The surface covered by this nanobody was a helical face of a plasmid stabilization protein from Collinsella sp. An2, where small and aliphatic side chains lay among acidic ones. Every structure and every effect on binding described here came from a computational model, not from measurement.

Target sequence: MPCVWKRRVPSCIAPLQLRKPILRRAVSCLPGMPSVRRASVMAANVYLTQTALRERDHILSYLAESVGNVSAAASVLDDLDRLIEVLEAFPLSYRVSEDEALAARELRVAPCGRYLVLYRVIGDDVYLEHMFHGSQDYARLV

Starting nanobody: DVQLVESGGGLVQPGGSLRLSCAASESIFRFGVMAWYRQGPGEQRELVAVILTPDVIRYADSVKGRFTISRDNAKNMVYLLMSNLRPEDTAVYYCNRYSKDPWGQGTQVTVSS

Computed backbone of the complex, before any changes:
């Protein structure tokens, strides 16, 4: 089974904490609450697999070390954080891959700056499974 | 509001060592991008070290081999161990979330005989 980390019970993902930003719950405790309570329940859990973490770190090391561009590496992390925020709110924002093999596995392809993230939605949870440069033939690599 | 508090600066002789600490008032790190900057007299703030992930760390050429950045995520702490200090390392040192507001007050490091 793939190693995944849930916010409450990490399994085999690196200790990088993925705190799911649930809409602030202070409002959900007030009597006669309006629609805000519903917003606090809408967020999906997003996890990165061990493979996705390794591929991310390879990208970061290449940019920061080989290219010598720390700013580009930091931007990749900002882009990834922004993608995760989108997927927490709207897990189905990106379509299933048009590649037949990836589609059969229900993998979706999301842009992340110059990179692509392959992810899958299982129940209420989102699993980021791969991260590749947009120019790679990533269908053959997964 | 998130606050960053730098500490551990002081006056030290050339060749000496200092360990700077950075405390965050609450978790400000989702993916581990934290950095140390310094600003010498009349100079612009410059990047000294950055920790992108526990395995991806980079240093300015002027401090490689002498400075070590590290972090303790459980304590919301980032550190800069400075060894073999030189007069040109004299500056106010700041920790930051890679050039994002807010900035702390910094901690002064003075390397002088």
């Amino acid at each position: 089974m793939p190693c995944v980390w849930k916010r409450r019970v990490p399994s085999c993902i690196a200790p990088l904490q993925l705190r799911k930003p649930i809409l602030r719950r202070a409002v959900s405790c007030l009597p006669g609450m309006p629609s805000v309570r519903r917003a606090s329940v809408m967020a999906a859990n997003v996890y990165l697999t061990q493979t996705a973490l390794r591929e991310r770190d390879h990208i970061l090391s290449y940019l920061a070390e080989s290219v010598g561009n720390v700013s580009a590496a930091a931007s990749v992390l900002d882009d990834l954080d922004r993608l995760i925020e989108v997927l927490e709110a709207f897990p189905l924002s990106y379509r299933v891959s048009e590649d037949e093999a990836l589609a059969a596995r229900e993998l979706r392809v999301a842009p992340c700056g110059r990179y692509l993230v392959l992810y899958r939605v299982i129940g209420d949870d989102v699993y980021l499974e791969h991260m590749f440069h947009g120019s790679q033939d990533y269908a053959r690599l997964v | 509001d998130v606050q960053l508090v730098e500490s551990g600066g002081g006056l030290v002789q050339p060749g000496g060592s200092l360990r700077l600490s950075c405390a965050a008032s609450e978790s400000i790190f989702r993916f581990g991008v934290m950095a140390w900057y310094r600003q010498g007299p009349g100079e612009q703030r410059e990047l000294v070290a950055v920790i992108l992930t526990p395995d991806v760390i980079r240093y300015a050429d002027s401090v490689k081999g002498r400075f070590t950045i590290s972090r303790d995520n459980a304590k919301n702490m980032v550190y800069l161990l400075m060894s073999n200090l030189r007069p040109e390392d004299t500056a106010v040192y700041y920790c930051n979330r890679y050039s994002k507001d807010p900035w702390g007050q910094g901690t002064q490091v003075t390397v002088s005989s």

Residues are numbered sequentially along each chain, without an antibody scheme. The nanobody's CDR2 lay against the target's Leu60, Ala64, Val70, Ala73 and Leu77, while Arg30 in CDR1 and Lys100 in CDR3 formed salt bridges with the target's Asp81 and Asp78. Each variant was built on the best design so far, the template, and compared with it. All changes were in the binder.

The first variant had serine in place of Gly32, a CDR1 residue with no steady contact, and glutamate in place of Arg58, which lay against the target's Ala64, Glu65 and Val70 and hydrogen-bonded to the Ala64 backbone. Predicted binding worsened, and the model could not place the variant reliably. A carboxylate beside Glu65 may have been repelled.

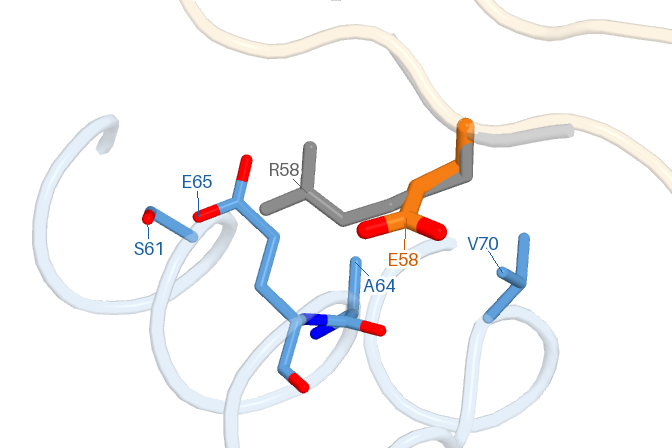
Glutamate in place of Arg58 near the target's Ala64, Glu65 and Val70, with the old side chain gray, the new one orange and target residues blue. Here and below, any dashes link polar atoms that lie close in one sampled model; the description keeps to bonds found in a majority of the models.

Next came phenylalanine in place of Leu52, lysine in place of Arg58 and phenylalanine in place of Tyr98. Leu52 had rested on the target's Ala73 and Leu77, and Tyr98, in CDR3, on Val70, Ser71 and Ala74. The variant behaved as a compromised binder in the model, with an uncertain pose. Conservative as the changes were, a rigid ring at 52 or the missing hydroxyl at 98 could have mattered.

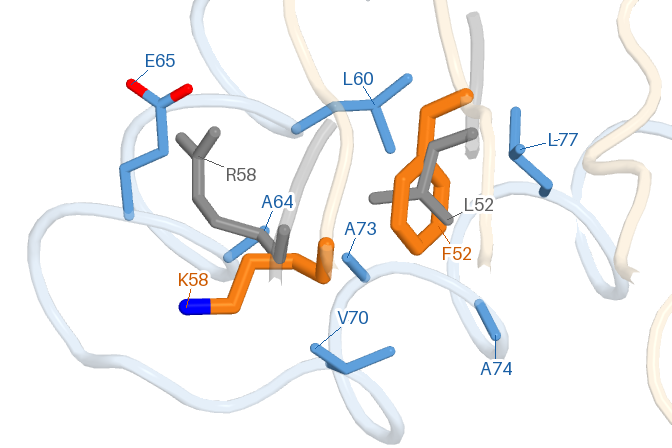
Phenylalanine in place of Leu52 and lysine in place of Arg58, with the target's Ala64, Glu65, Ala73 and Leu77.

Another variant put tyrosine in place of Val33, asparagine in place of Val56 and tryptophan in place of Tyr98. Val33 had touched the target's Leu77, and Val56 its Leu60 and Ser61. This yielded a much looser predicted binder with no dependable placement. Two larger rings may have crowded the helices, while an amide would suit Leu60 poorly.

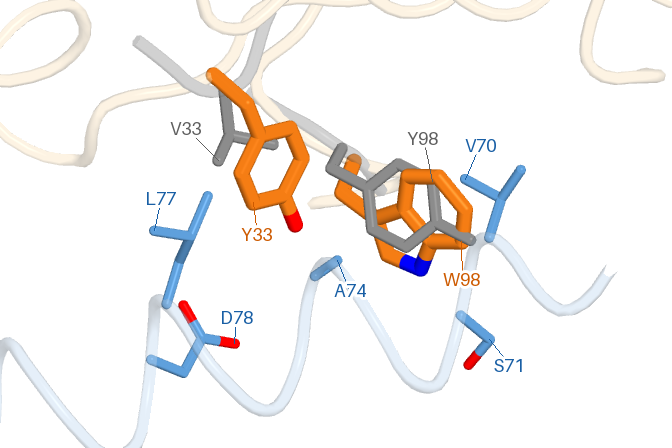
Tryptophan in place of Tyr98 and tyrosine in place of Val33, overlaid on the template's pose near the target's Val70, Ala74 and Leu77.

Tryptophan in place of Val50, in CDR2, was paired with asparagine in place of Tyr98. Both old residues had leaned on the target's Val70. Predicted binding worsened sharply, and no convincing complex emerged. Val70 had plausibly lost a snug surround, with one neighbor now too bulky and the other short and polar.

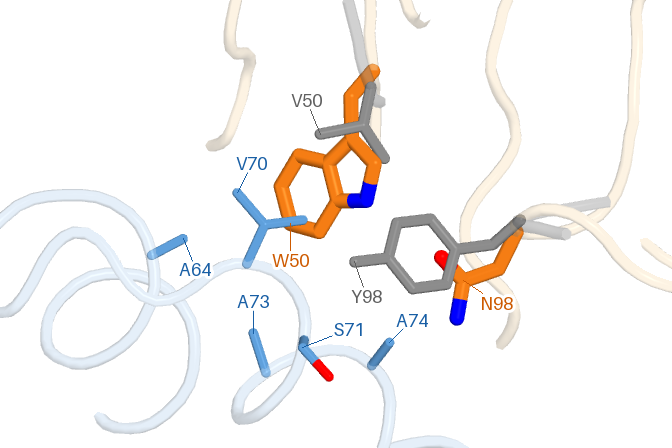
Asparagine in place of Tyr98 and tryptophan in place of Val50, around the target's Val70, Ser71 and Ala74.

Glutamate in place of Leu52 and arginine in place of Tyr98 altered the residues covering the target's Ala73, Leu77, Val70 and Ala74. The variant was modelled as a badly compromised binder, its position unresolved. Burying charges against this nonpolar patch would probably cost hydration with little in return.

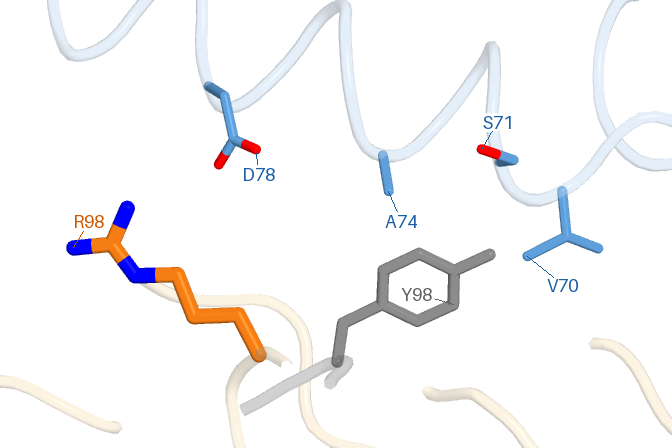
Arginine in place of Tyr98, overlaid on the template's pose beside the target's Val70, Ser71, Ala74 and Asp78.

The next variant carried tyrosine in place of Gly32, glycine in place of Thr53 and tyrosine in place of Arg58. Thr53 had only grazed the target's Arg56, Asp57 and Leu60, while Arg58 lay by Ala64 and Glu65. The changes yielded a far looser predicted binder that could not be docked with confidence. Added bulk or a more flexible CDR2 might have been responsible.

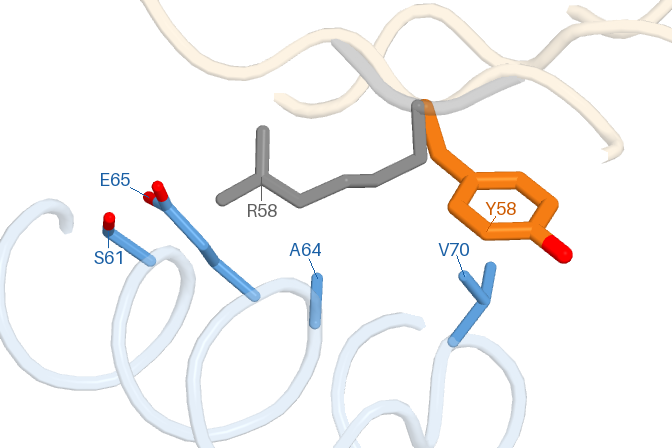
Tyrosine in place of Arg58, overlaid on the template's pose near the target's Ser61, Ala64, Glu65 and Val70.

Methionine in place of Phe31, whose CDR1 ring lay on the target's Leu16, Asp81 and Ile84, came with serine in place of Tyr98. Predicted binding worsened, and the pose was unreliable. Serine was probably too short to cover Val70 and Ala74, though the methionine's share was unknown.

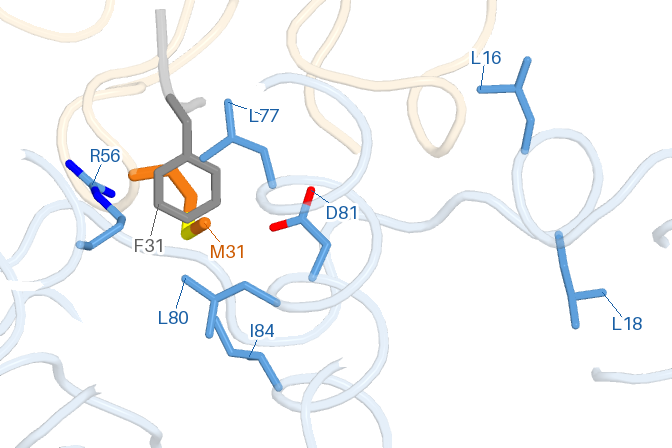
Methionine in place of Phe31, with the target's Leu16, Asp81 and Ile84.

Serine in place of Phe31 and alanine in place of Arg58 then trimmed the side chains that had reached the target's Leu16, Asp81 and Ile84 on one side and Ala64, Glu65 and Val70 on the other. The variant behaved as a greatly improved binder in the model and became the template. Ser31 only brushed Asp81, and Ala58 only brushed Val70. The pose shifted, Arg30 gave up its salt bridge with Asp81, and the binder's Thr53 settled against the target's Arg56. Removing bulk may have let CDR2 seat better, although neither change could be credited alone.

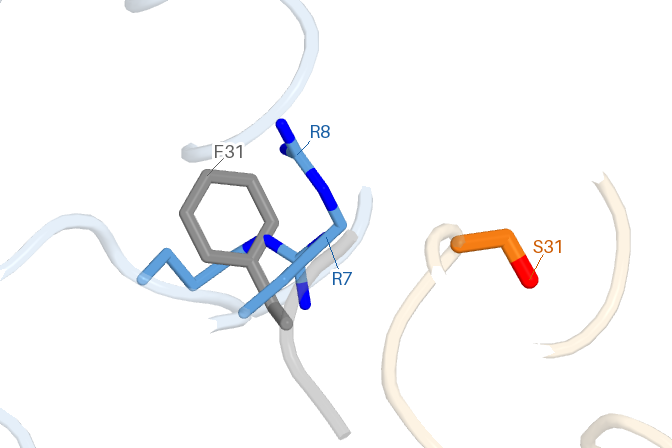
Serine in place of Phe31, with the earlier binder laid onto the variant's pose and the target's Arg7 and Arg8 drawn.

On this template came tyrosine in place of Arg30, which now touched the target's Leu18, and tryptophan in place of Thr53, which lay against Arg56, Asp57 and Leu77 and hydrogen-bonded to Asp57. The result was a much looser predicted binder with no trustworthy pose. An indole could hardly have reproduced the close fit of threonine and its hydroxyl.

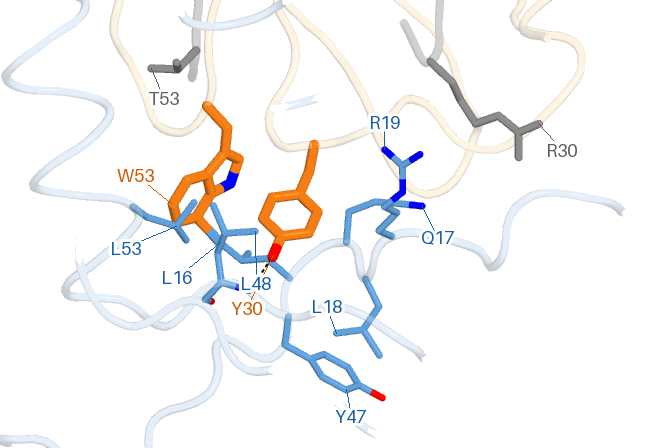
Tryptophan in place of Thr53 and tyrosine in place of Arg30, with the target's Leu16, Leu18, Tyr47 and Leu53.

Leucine in place of Pro54, alanine in place of Ile57 and tryptophan in place of Tyr98 followed. Pro54 had no steady contact, Ile57 skimmed the target's Glu65, and Tyr98 still covered Val70, Ser71 and Ala74. Predicted binding worsened greatly, leaving the placement in doubt. Losing proline may have loosened the CDR2 turn, and tryptophan may again have fitted badly.

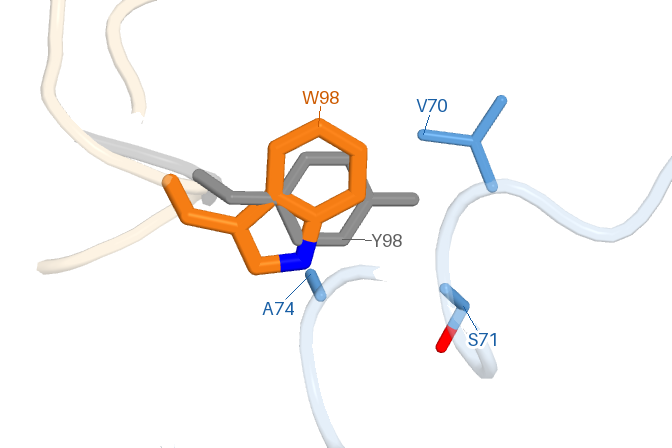
Tryptophan in place of Tyr98, overlaid on the template's pose at the target's Val70, Ser71 and Ala74.

Another variant had tyrosine in place of Ser31, glutamine in place of Gly32 and asparagine in place of Val56. Of the old residues, only Val56 made substantial contact, with the target's Asp57 and Leu60. It behaved as a severely compromised binder in the model, without a credible pose. Restored bulk at 31 and a polar group against Leu60 were both plausible causes.

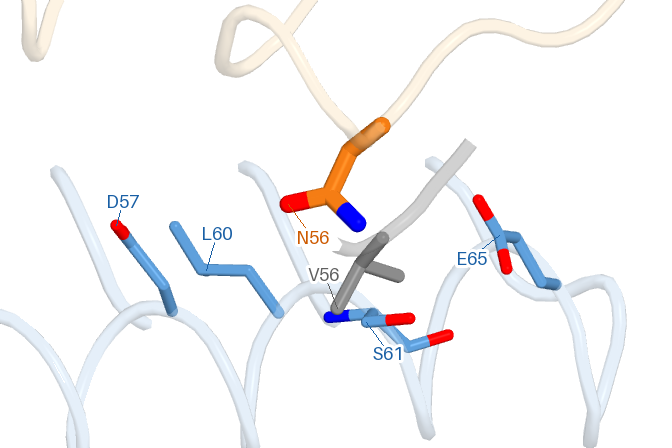
Asparagine in place of Val56, near the target's Asp57, Leu60, Ser61 and Glu65.

Three CDR2 changes came together: phenylalanine in place of Leu52, serine in place of Asp55 and alanine in place of Val56. Leu52 had covered the target's Ala73, Ala74 and Leu77, Asp55 had sat near the like-charged Asp57, and Val56 had touched Asp57 and Leu60. This yielded a far looser predicted binder. Phe52 reached additionally to Ala64 and Val70, Ser55 grazed Asp57 and Ser61, and Ala56 lay on Leu60 and Ser61. In the shifted pose, however, Thr53 lost both its contact with Arg56 and its hydrogen bond to Asp57. The larger ring may have levered the loop out of register.

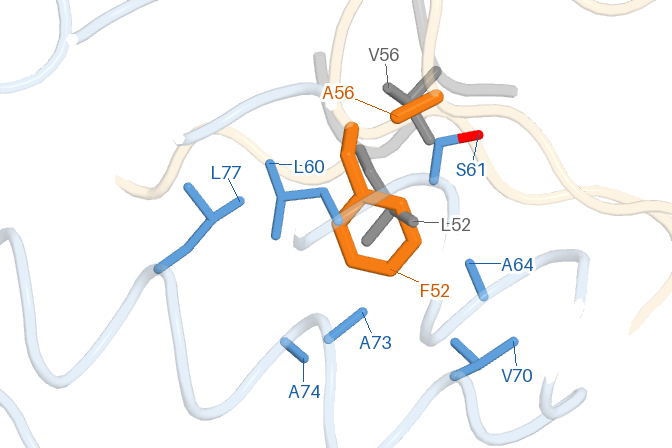
Phenylalanine in place of Leu52 and alanine in place of Val56, with the target's Leu60, Ala64, Val70, Ala73 and Leu77.

Tyrosine in place of Ser31, at the fringe near the target's Asp81, was then combined with glutamine in place of Leu52, over Ala73, Ala74 and Leu77. Predicted binding worsened markedly, and the model found no secure placement. An amide would likely lack hydrogen-bond partners on that patch, and the tyrosine may have added crowding.

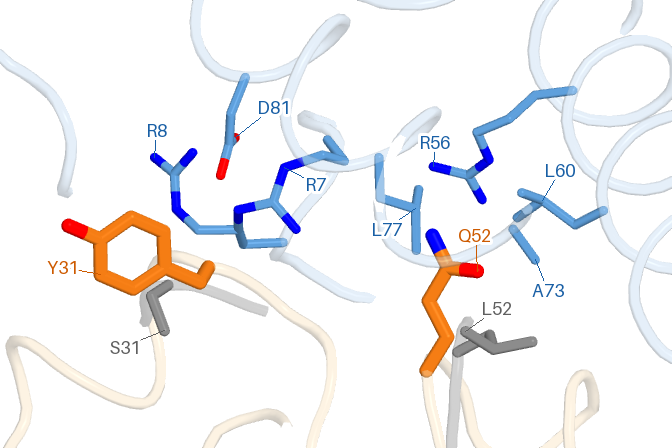
Glutamine in place of Leu52 and tyrosine in place of Ser31, overlaid on the template's pose with the target's Ala73, Leu77 and Asp81.

Arginine in place of Asp55, the carboxylate near the target's Asp57, came with methionine in place of Ile57, which skimmed Glu65. The variant behaved as an improved binder in the model and became the template. Arg55 and Met57 touched Asp57 and Glu65, respectively, only lightly. As the pose shifted, Val56 gained contact with Ser61 and Thr53 eased off Asp57. No new salt bridge appeared, so relief of repulsion seemed the likelier explanation, though methionine may have contributed.

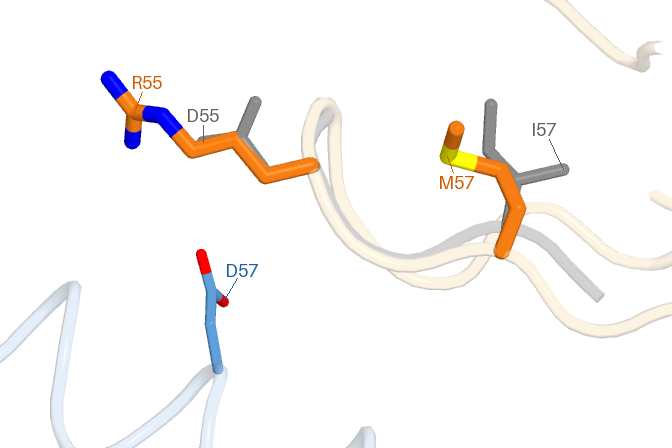
Arginine in place of Asp55 and methionine in place of Ile57, with the target's Asp57.

Serine in place of Phe29 and threonine in place of Gly32, in CDR1, were joined by glycine in place of Asp101, in CDR3. None of the old residues had a steady contact. The changes yielded a tighter predicted binder and were kept. The new residues made no steady contacts either, but the pose moved and Thr53 closed on the target's Asp57 again. Direct contacts did not explain the gain, which may have come from loop shape.

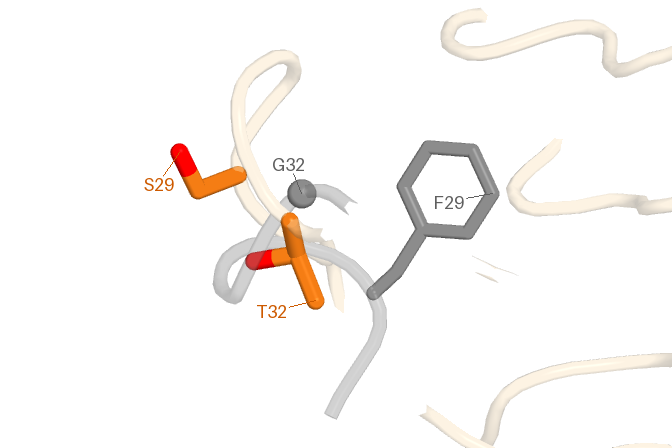
Serine in place of Phe29 and threonine in place of Gly32, with the earlier binder laid onto the variant's pose and no target residue near enough to draw.

That variant was the best overall, with a confidently modelled interface and far better predicted binding than the start. It carried Ser29, Ser31, Thr32, Arg55, Met57, Ala58 and Gly101.

Final nanobody: DVQLVESGGGLVQPGGSLRLSCAASESISRSTVMAWYRQGPGEQRELVAVILTPRVMAYADSVKGRFTISRDNAKNMVYLLMSNLRPEDTAVYYCNRYSKGPWGQGTQVTVSS

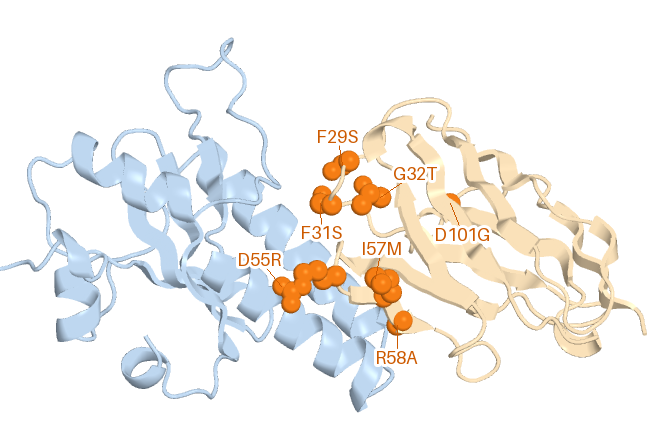
The final complex, with the target pale blue, the binder pale orange and side chains that differ from the start as orange spheres.

The predictions favored a compact, mostly nonpolar core on these helices: the binder's Val50 on the target's Val70, Leu52 on Ala73 and Leu77, and Val56 on Asp57, Leu60 and Ser61. Thr53 supplied a small polar side chain that lay against Arg56 and hydrogen-bonded to Asp57. Tyr98 spread its ring over Val70, Ser71 and Ala74 and hydrogen-bonded to the Ser71 backbone. Every variant that replaced one of these five fared worse, although no change was tested alone. Around that core, the predictions favored small residues at binder positions 31 and 58 and no negative charge at 55. They argued against large rings at 50, 52 or 53, polar or charged groups on the aliphatic patch, and any replacement tried for Tyr98.